Ribonuclease P protein component 2, here from an unclassified Candidatus Micrarchaeota archaeon, presents a site of mixed chemistry. A largely nonpolar helical patch, with glycine and alanine among bulkier side chains, lies beside strands carrying polar and charged groups. A binder has to cover the first while accommodating the second.

Target sequence: MKPTMRFKQRYILFEVNGNENASLTEKEVRDFIFESLLSFFGEEGFARLAFKLISYDNNKKRGILRCERSIVGQFIASFALCGGIGGKNARIECLQTSGTIRKLASEVKKASSQAKP

Starting minibinder, 77 residues: PSKKEMRRILNRLERMLEEALRRAKASEEPDERLIMRIKAFISLVRWFKRNVNKPSFNLAKAEEASRAIDAFLKAIQ

Predicted starting complex, target first:
């Protein structure tokens, strides 16, 4: 057995931006992520990629995704290339990626201290 | 577009994205989110190139993505 050939996970911190983001539910965000991934990777690729929405803070409109490390770039690109969620002025922007959730929490604090009102 | 035309477009986009990445990294104050986005687009373009000859490849989706990437490159230049 070659344990070093195991799948490695990556975490993506994302934010839902746009003046219609308050009208979106966690389910709508999750469904959009699912549809975007199916569009780029197909059903077979999606099933093998271990995608999971780890958390979504509806007040801050921020969430954490977990996925296979090899496809992080495709996730980020698909979100950047897609139109608004559900036809609304609301879009996913990837803020940071990390091998651990702890590092994402640190980067969120840093980003918040730089944020404009 | 034909598969041949799509490969030509993807090759051009990859070169432009690689140049954009070099410029972004060389900036006096590099924008890490911009760099992350450019790297992501390179990854997607390379994935398209690896898959363009497969029967199930979605040329329409690749064309749509290519146009959006091209618009992005013009916006940052």
């Amino acid at each position: 057995m070659k344990p070093t050939m195991r799948f490695k996970q990556r975490y993506i911190l994302f934010e839902v931006n746009g003046n219609e983001n308050a009208s979106l539910t966690e389910k709508e965000v999750r469904d959009f992520i699912f549809e975007s991934l199916l569009s780029f990777f197909g059903e077979e690729g999606f099933a093998r990629l271990a995608f999971k929405l780890i958390s979504y803070d509806n007040n801050k409109k921020r969430g954490i995704l977990r996925c296979e490390r090899s496809i992080v770039g495709q996730f980020i690109a698909s979100f950047a290339l897609c139109g608004g969620i559900g036809g609304k002025n609301a879009r996913i922007e990837c803020l940071q990626t990390s091998g651990t959730i702890r590092k994402l929490a640190s980067e969120v604090k840093k980003a918040s201290s730089q944020a404009k009102p | 577009p034909s598969k041949k035309e799509m490969r030509r477009i993807l090759n051009r986009l990859e070169r432009m994205l690689e140049e954009a990445l070099r410029r972004a990294k060389a900036s006096e104050e590099p924008d890490e989110r911009l760099i992350m986005r450019i790297k992501a687009f390179i990854s997607l373009v390379r994935w398209f190139k690896r898959n363009v000859n497969k029967p199930s490849f979605n040329l329409a989706k690749a064309e749509e993505a290519s146009r959006a990437i091209d618009a992005f490159l013009k916006a940052i230049q």

All structures and binding changes here are computed predictions, untested by experiment.

At the start, the binder's helix 2 lays M36, A40, F41 and L44 across the target helix bearing G73, I76, A77, A80 and L81. Binder R33 reaches target E93 on a strand, while helix 3 brings K61 to target S39 and F40, and I69 to target L81.

## Trial 1: R37S/A40Y

R37S/A40Y ranks far worse than the start. In the starting binder, R37 only grazes target A80 and E93, whereas A40 sits against target G73, I76 and A77. Tyrosine may be too large for that space, but the variant has no reliable pose and the two edits cannot be separated.

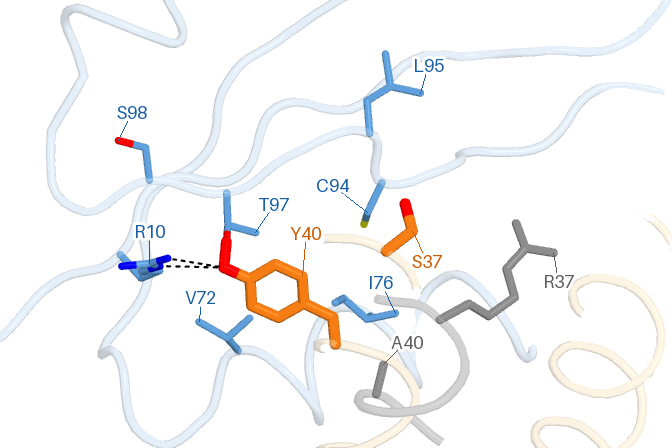
R37S/A40Y near target I76, C94 and L95, with old side chains gray, new ones orange and target residues blue. Here and below, any dashes link polar atoms that lie close in one sampled model; some don't hold up in repeat predictions, and the text doesn't count them.

## Trial 2: M36Y

M36Y is expected to reduce affinity sharply. The binder's methionine rests on target I76 and C94, where helix meets strand. A rigid ring probably fits there less readily than an aliphatic chain, although the new complex is too uncertain to show this.

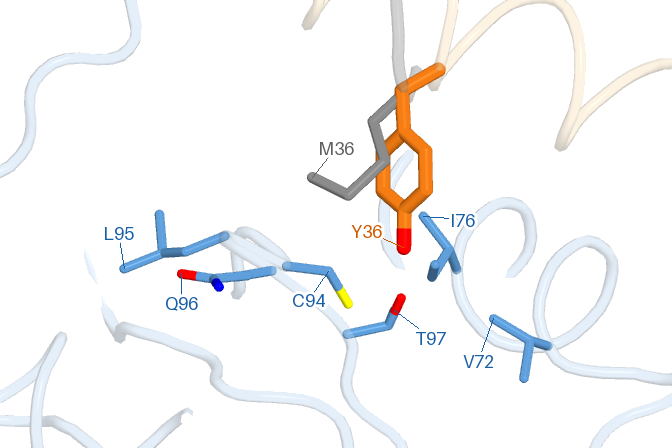
M36Y with target I76, C94, L95 and Q96.

## Trial 3: A40N/F48L

A40N/F48L gives a large predicted loss. It puts a polar amide where the binder's alanine meets target G73, I76 and A77, and removes the ring that lies on target F40. Either could be costly, and no dependable pose emerges to distinguish them.

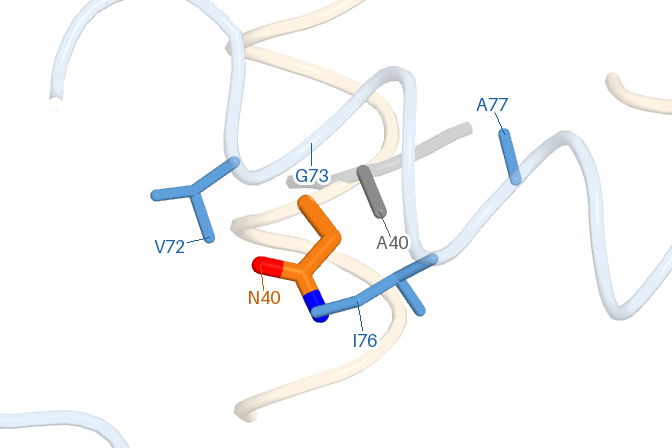
A40N with target V72, G73, I76 and A77.

## Trial 4: A40T

A40T alone makes a much poorer predicted binder. Its placement is unresolved, but the starting design apparently cannot accept a branched, hydroxyl-bearing side chain in its close approach to target G73, I76 and A77.

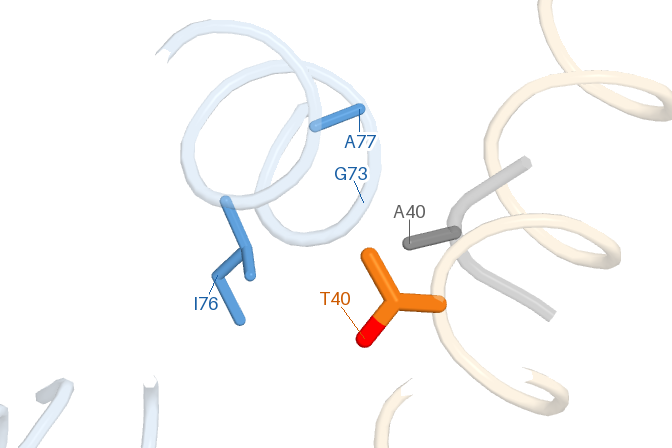
A40T with target G73, I76 and A77.

## Trial 5: I69A

I69A, on helix 3, ranks far worse. The binder's isoleucine leans on target L81, which a methyl group may fail to reach. Support for the binder's own fold could also suffer; without a trustworthy pose, both remain inferences.

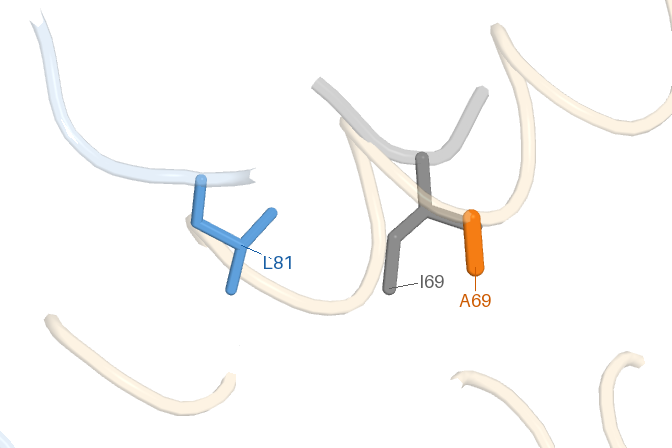
I69A with target L81.

## Trial 6: K61L

With K61L, the design is expected to be a much weaker binder. The lysine hydrogen-bonds to target S39 and lies along target F40. Leucine offers hydrocarbon but lacks the reach and polar tip, which may explain why the variant finds no convincing position.

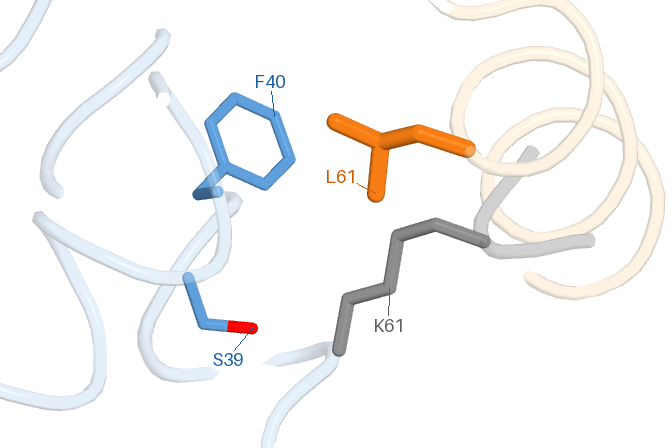
K61L with target S39 and F40.

## Trial 7: R33V

R33V leaves the ranking about the same. Binder R33 forms a salt bridge with target E93 and rests on L95, whereas valine merely brushes that strand. Binder R37, one turn along, now pairs with E93 and plausibly compensates. The start remains the best design so far.

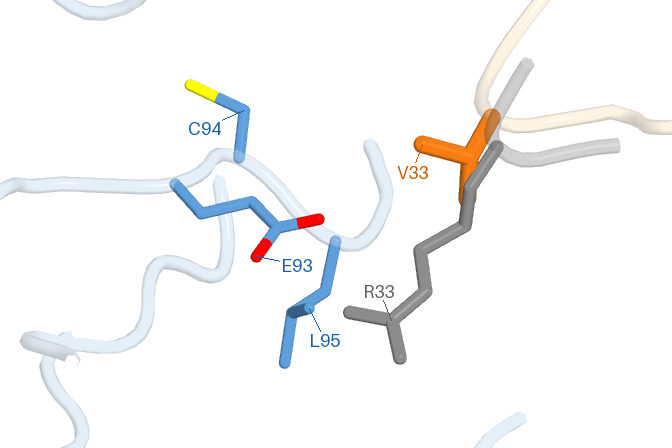
R33V with target E93, C94 and L95.

## Trial 8: R37L

R37L is expected to enhance affinity and is carried forward. The arginine makes only glancing contact with target A80 and E93, and leucine is similarly light on target I76 and A80. The contacts explain little, though a nonpolar side chain may be easier to bury beside this patch.

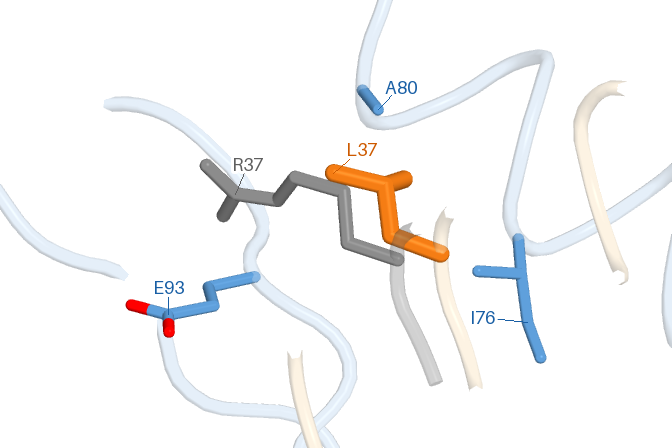
R37L with target I76, A80 and E93.

## Trial 9: M36L

M36L ranks level with the best design so far and is not kept. Both side chains cover target I76, C94 and L95, suggesting that either aliphatic shape serves. A close approach of like charges, binder K54 and target R48, disappears without evident benefit.

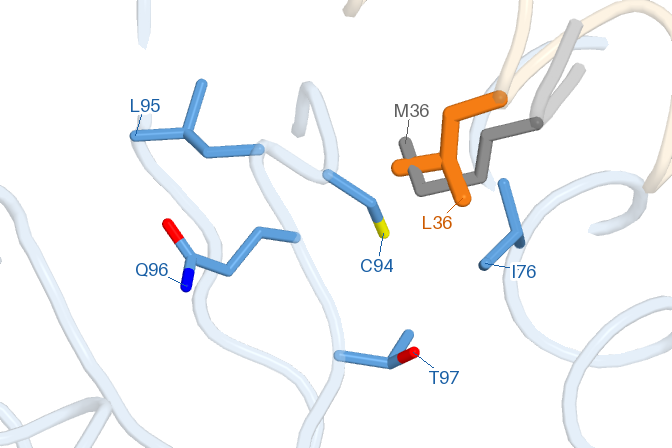
M36L with target I76, C94, L95 and Q96.

## Trial 10: F41K

F41K brings a large predicted loss. The binder's phenylalanine spans target A77, A80 and L81, whose side chains offer a charge no partner. The variant cannot be placed reliably, but trading a broad nonpolar ring for an unpaired charge is the likely cost.

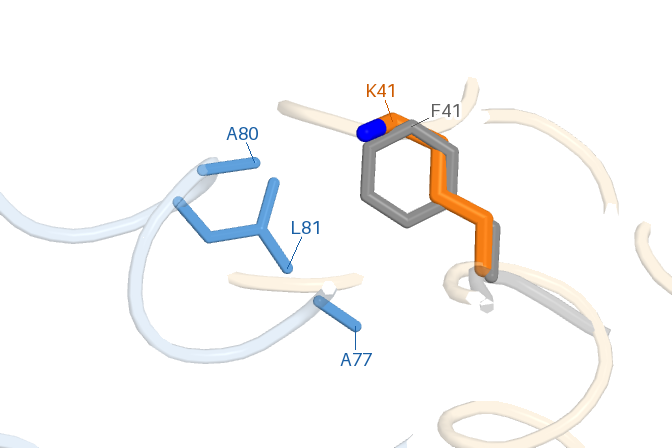
F41K laid onto the earlier design's pose, with target A77, A80 and L81.

## Trial 11: R33N

R33N ranks worse. The salt bridge to target E93 is lost, and asparagine only skims target L95. Unlike in trial 7, binder position 37 is now leucine and cannot stand in, which suggests that the design benefits from having one arginine within reach of E93.

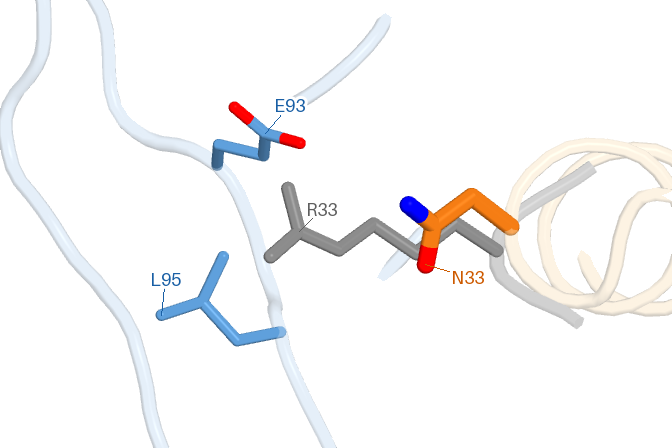
R33N with target E93 and L95.

## Trial 12: L34R/A68G

L34R/A68G is a better predicted binder and becomes the best design so far. Binder position 34, on helix 2, makes no persistent target contact before or after, and position 68, on helix 3, stays at the fringe of target L81. The contacts do not explain the gain, and neither edit can be credited alone.

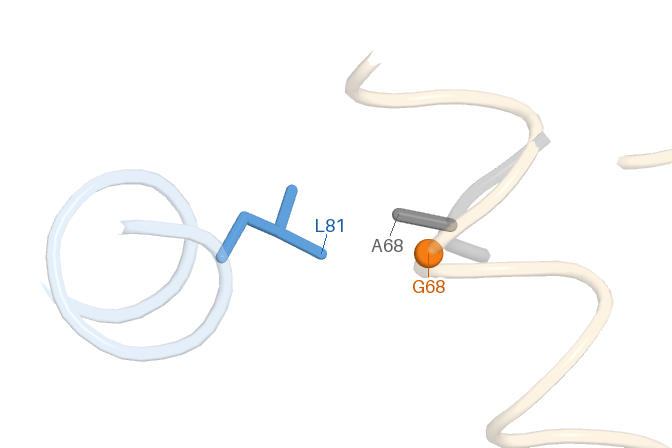
A68G with target L81.

## Trial 13: A65F

A65F produces essentially no predicted change and is set aside. Alanine on the binder's helix 3 scarcely reaches target F40 and L81, while phenylalanine settles against both and against S78. However, binder K61 loses its packing with target S39, perhaps offsetting the added surface.

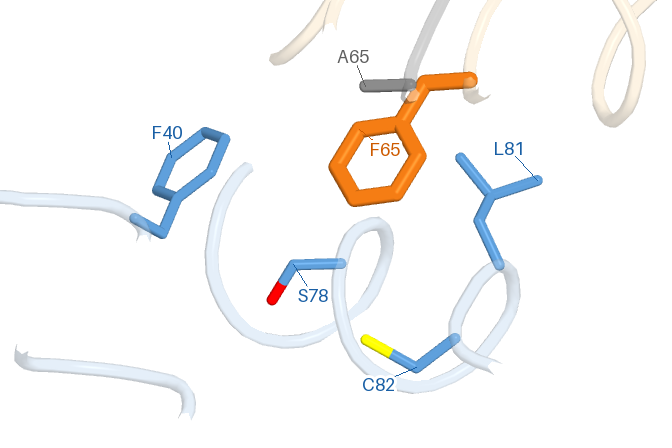
A65F with target F40, S78, L81 and C82.

## Trial 14: R15K/A40N

R15K/A40N ranks about the same and is not adopted. Binder position 15, on helix 1, has no lasting target contact either way. N40 keeps target G73 but gives up I76 and A77. Elsewhere, binder M36 leaves target I76, binder S43 shifts from target G73 to Q74, and binder N58 gains hydrogen bonds to target S39.

Compared with trial 3, both the background and the accompanying edit differ. This design may absorb asparagine by adjusting how it sits.

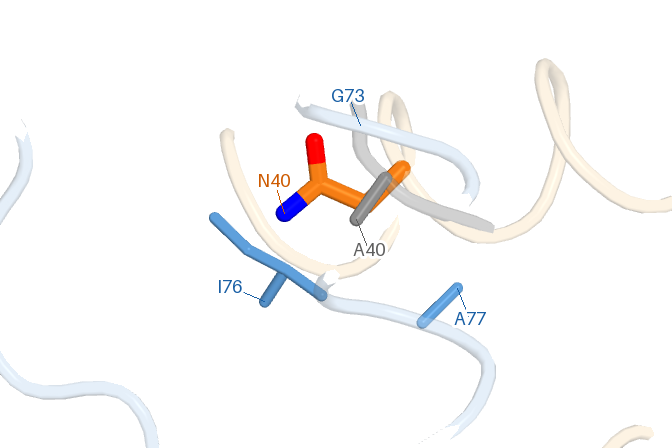
A40N with target G73, I76 and A77.

## Trial 15: K61Y

K61Y is expected to reduce affinity greatly. Tyrosine retains contact with target F40 but loses S39, and the distant salt bridge between binder R33 and target E93 also goes. Together with K61L, this suggests that covering F40 is insufficient and that lysine's flexible, charged end helps seat the binder.

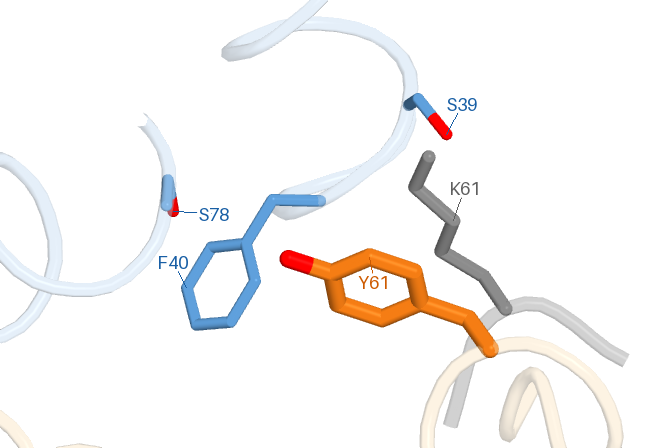
K61Y with target S39, F40 and S78.

## Trial 16: M36L/W47M

M36L/W47M yields a predicted gain, and both edits are kept. Binder M36 engages only target I76 in this background, whereas leucine adds C94 and Q96. Further along helix 2, W47 lies on target F41 and Q74, and methionine retains only Q74. Packing of binder F48 on target F40 and of binder K61 on target S39 is also lost.

The smaller residue at 47 may let the helix settle toward the strand. M36L was neutral earlier, but in a different background, so the credit stays with the pair.

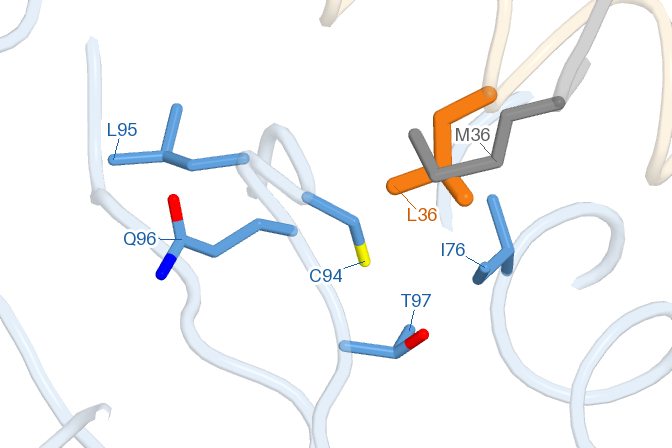
M36L with target I76, C94, L95 and Q96.

## Trial 17: K39E

K39E makes a poorer predicted binder and is dropped. Neither side chain at this helix 2 position holds a contact with the target, so the interface offers no direct explanation. Reversing the charge might disturb the binder's own electrostatics.

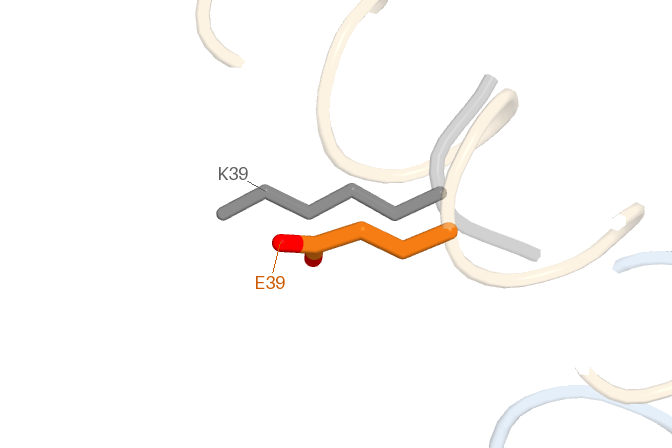
K39E, with no target residue close enough to be drawn.

## The overall best design

The best design comes from trial 16 and carries L34R/M36L/R37L/W47M/A68G. It ranks far better than the start, and its interface is predicted with confidence.

Final sequence: PSKKEMRRILNRLERMLEEALRRAKASEEPDERRILLIKAFISLVRMFKRNVNKPSFNLAKAEEASRGIDAFLKAIQ

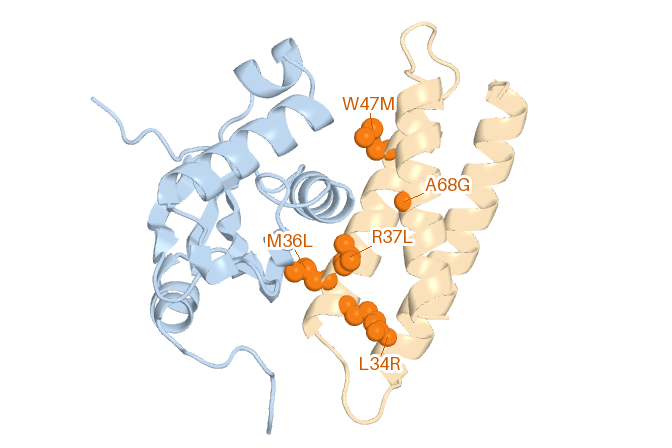
The whole final complex, with the target pale blue, the binder pale orange and side chains that differ from the start as orange spheres.

## What this target wants

The predictions favor a nonpolar face on the binder's helix 2. An aliphatic residue at 36 fits against target I76 and C94, L37 meets target A80, F41 covers target A77, A80 and L81, and L44 touches target F40 and A77. Alanine is the safest choice at binder position 40, opposite target G73, although asparagine is tolerated in one setting. On helix 3, isoleucine is strongly preferred to alanine at 69.

At the edges, they favor binder K61 beside target S39 and an arginine able to reach target E93. In the final model, binder R33 pairs with both E93 and E15 of the target, despite lying near target R62. The pairs L34R/A68G and M36L/W47M are supported only as pairs.

The changes to avoid in the binder are tyrosine at 36, threonine and probably large rings at 40, lysine at 41, leucine or tyrosine at 61, glutamate at 39, and removing R33 when no other arginine can take its place.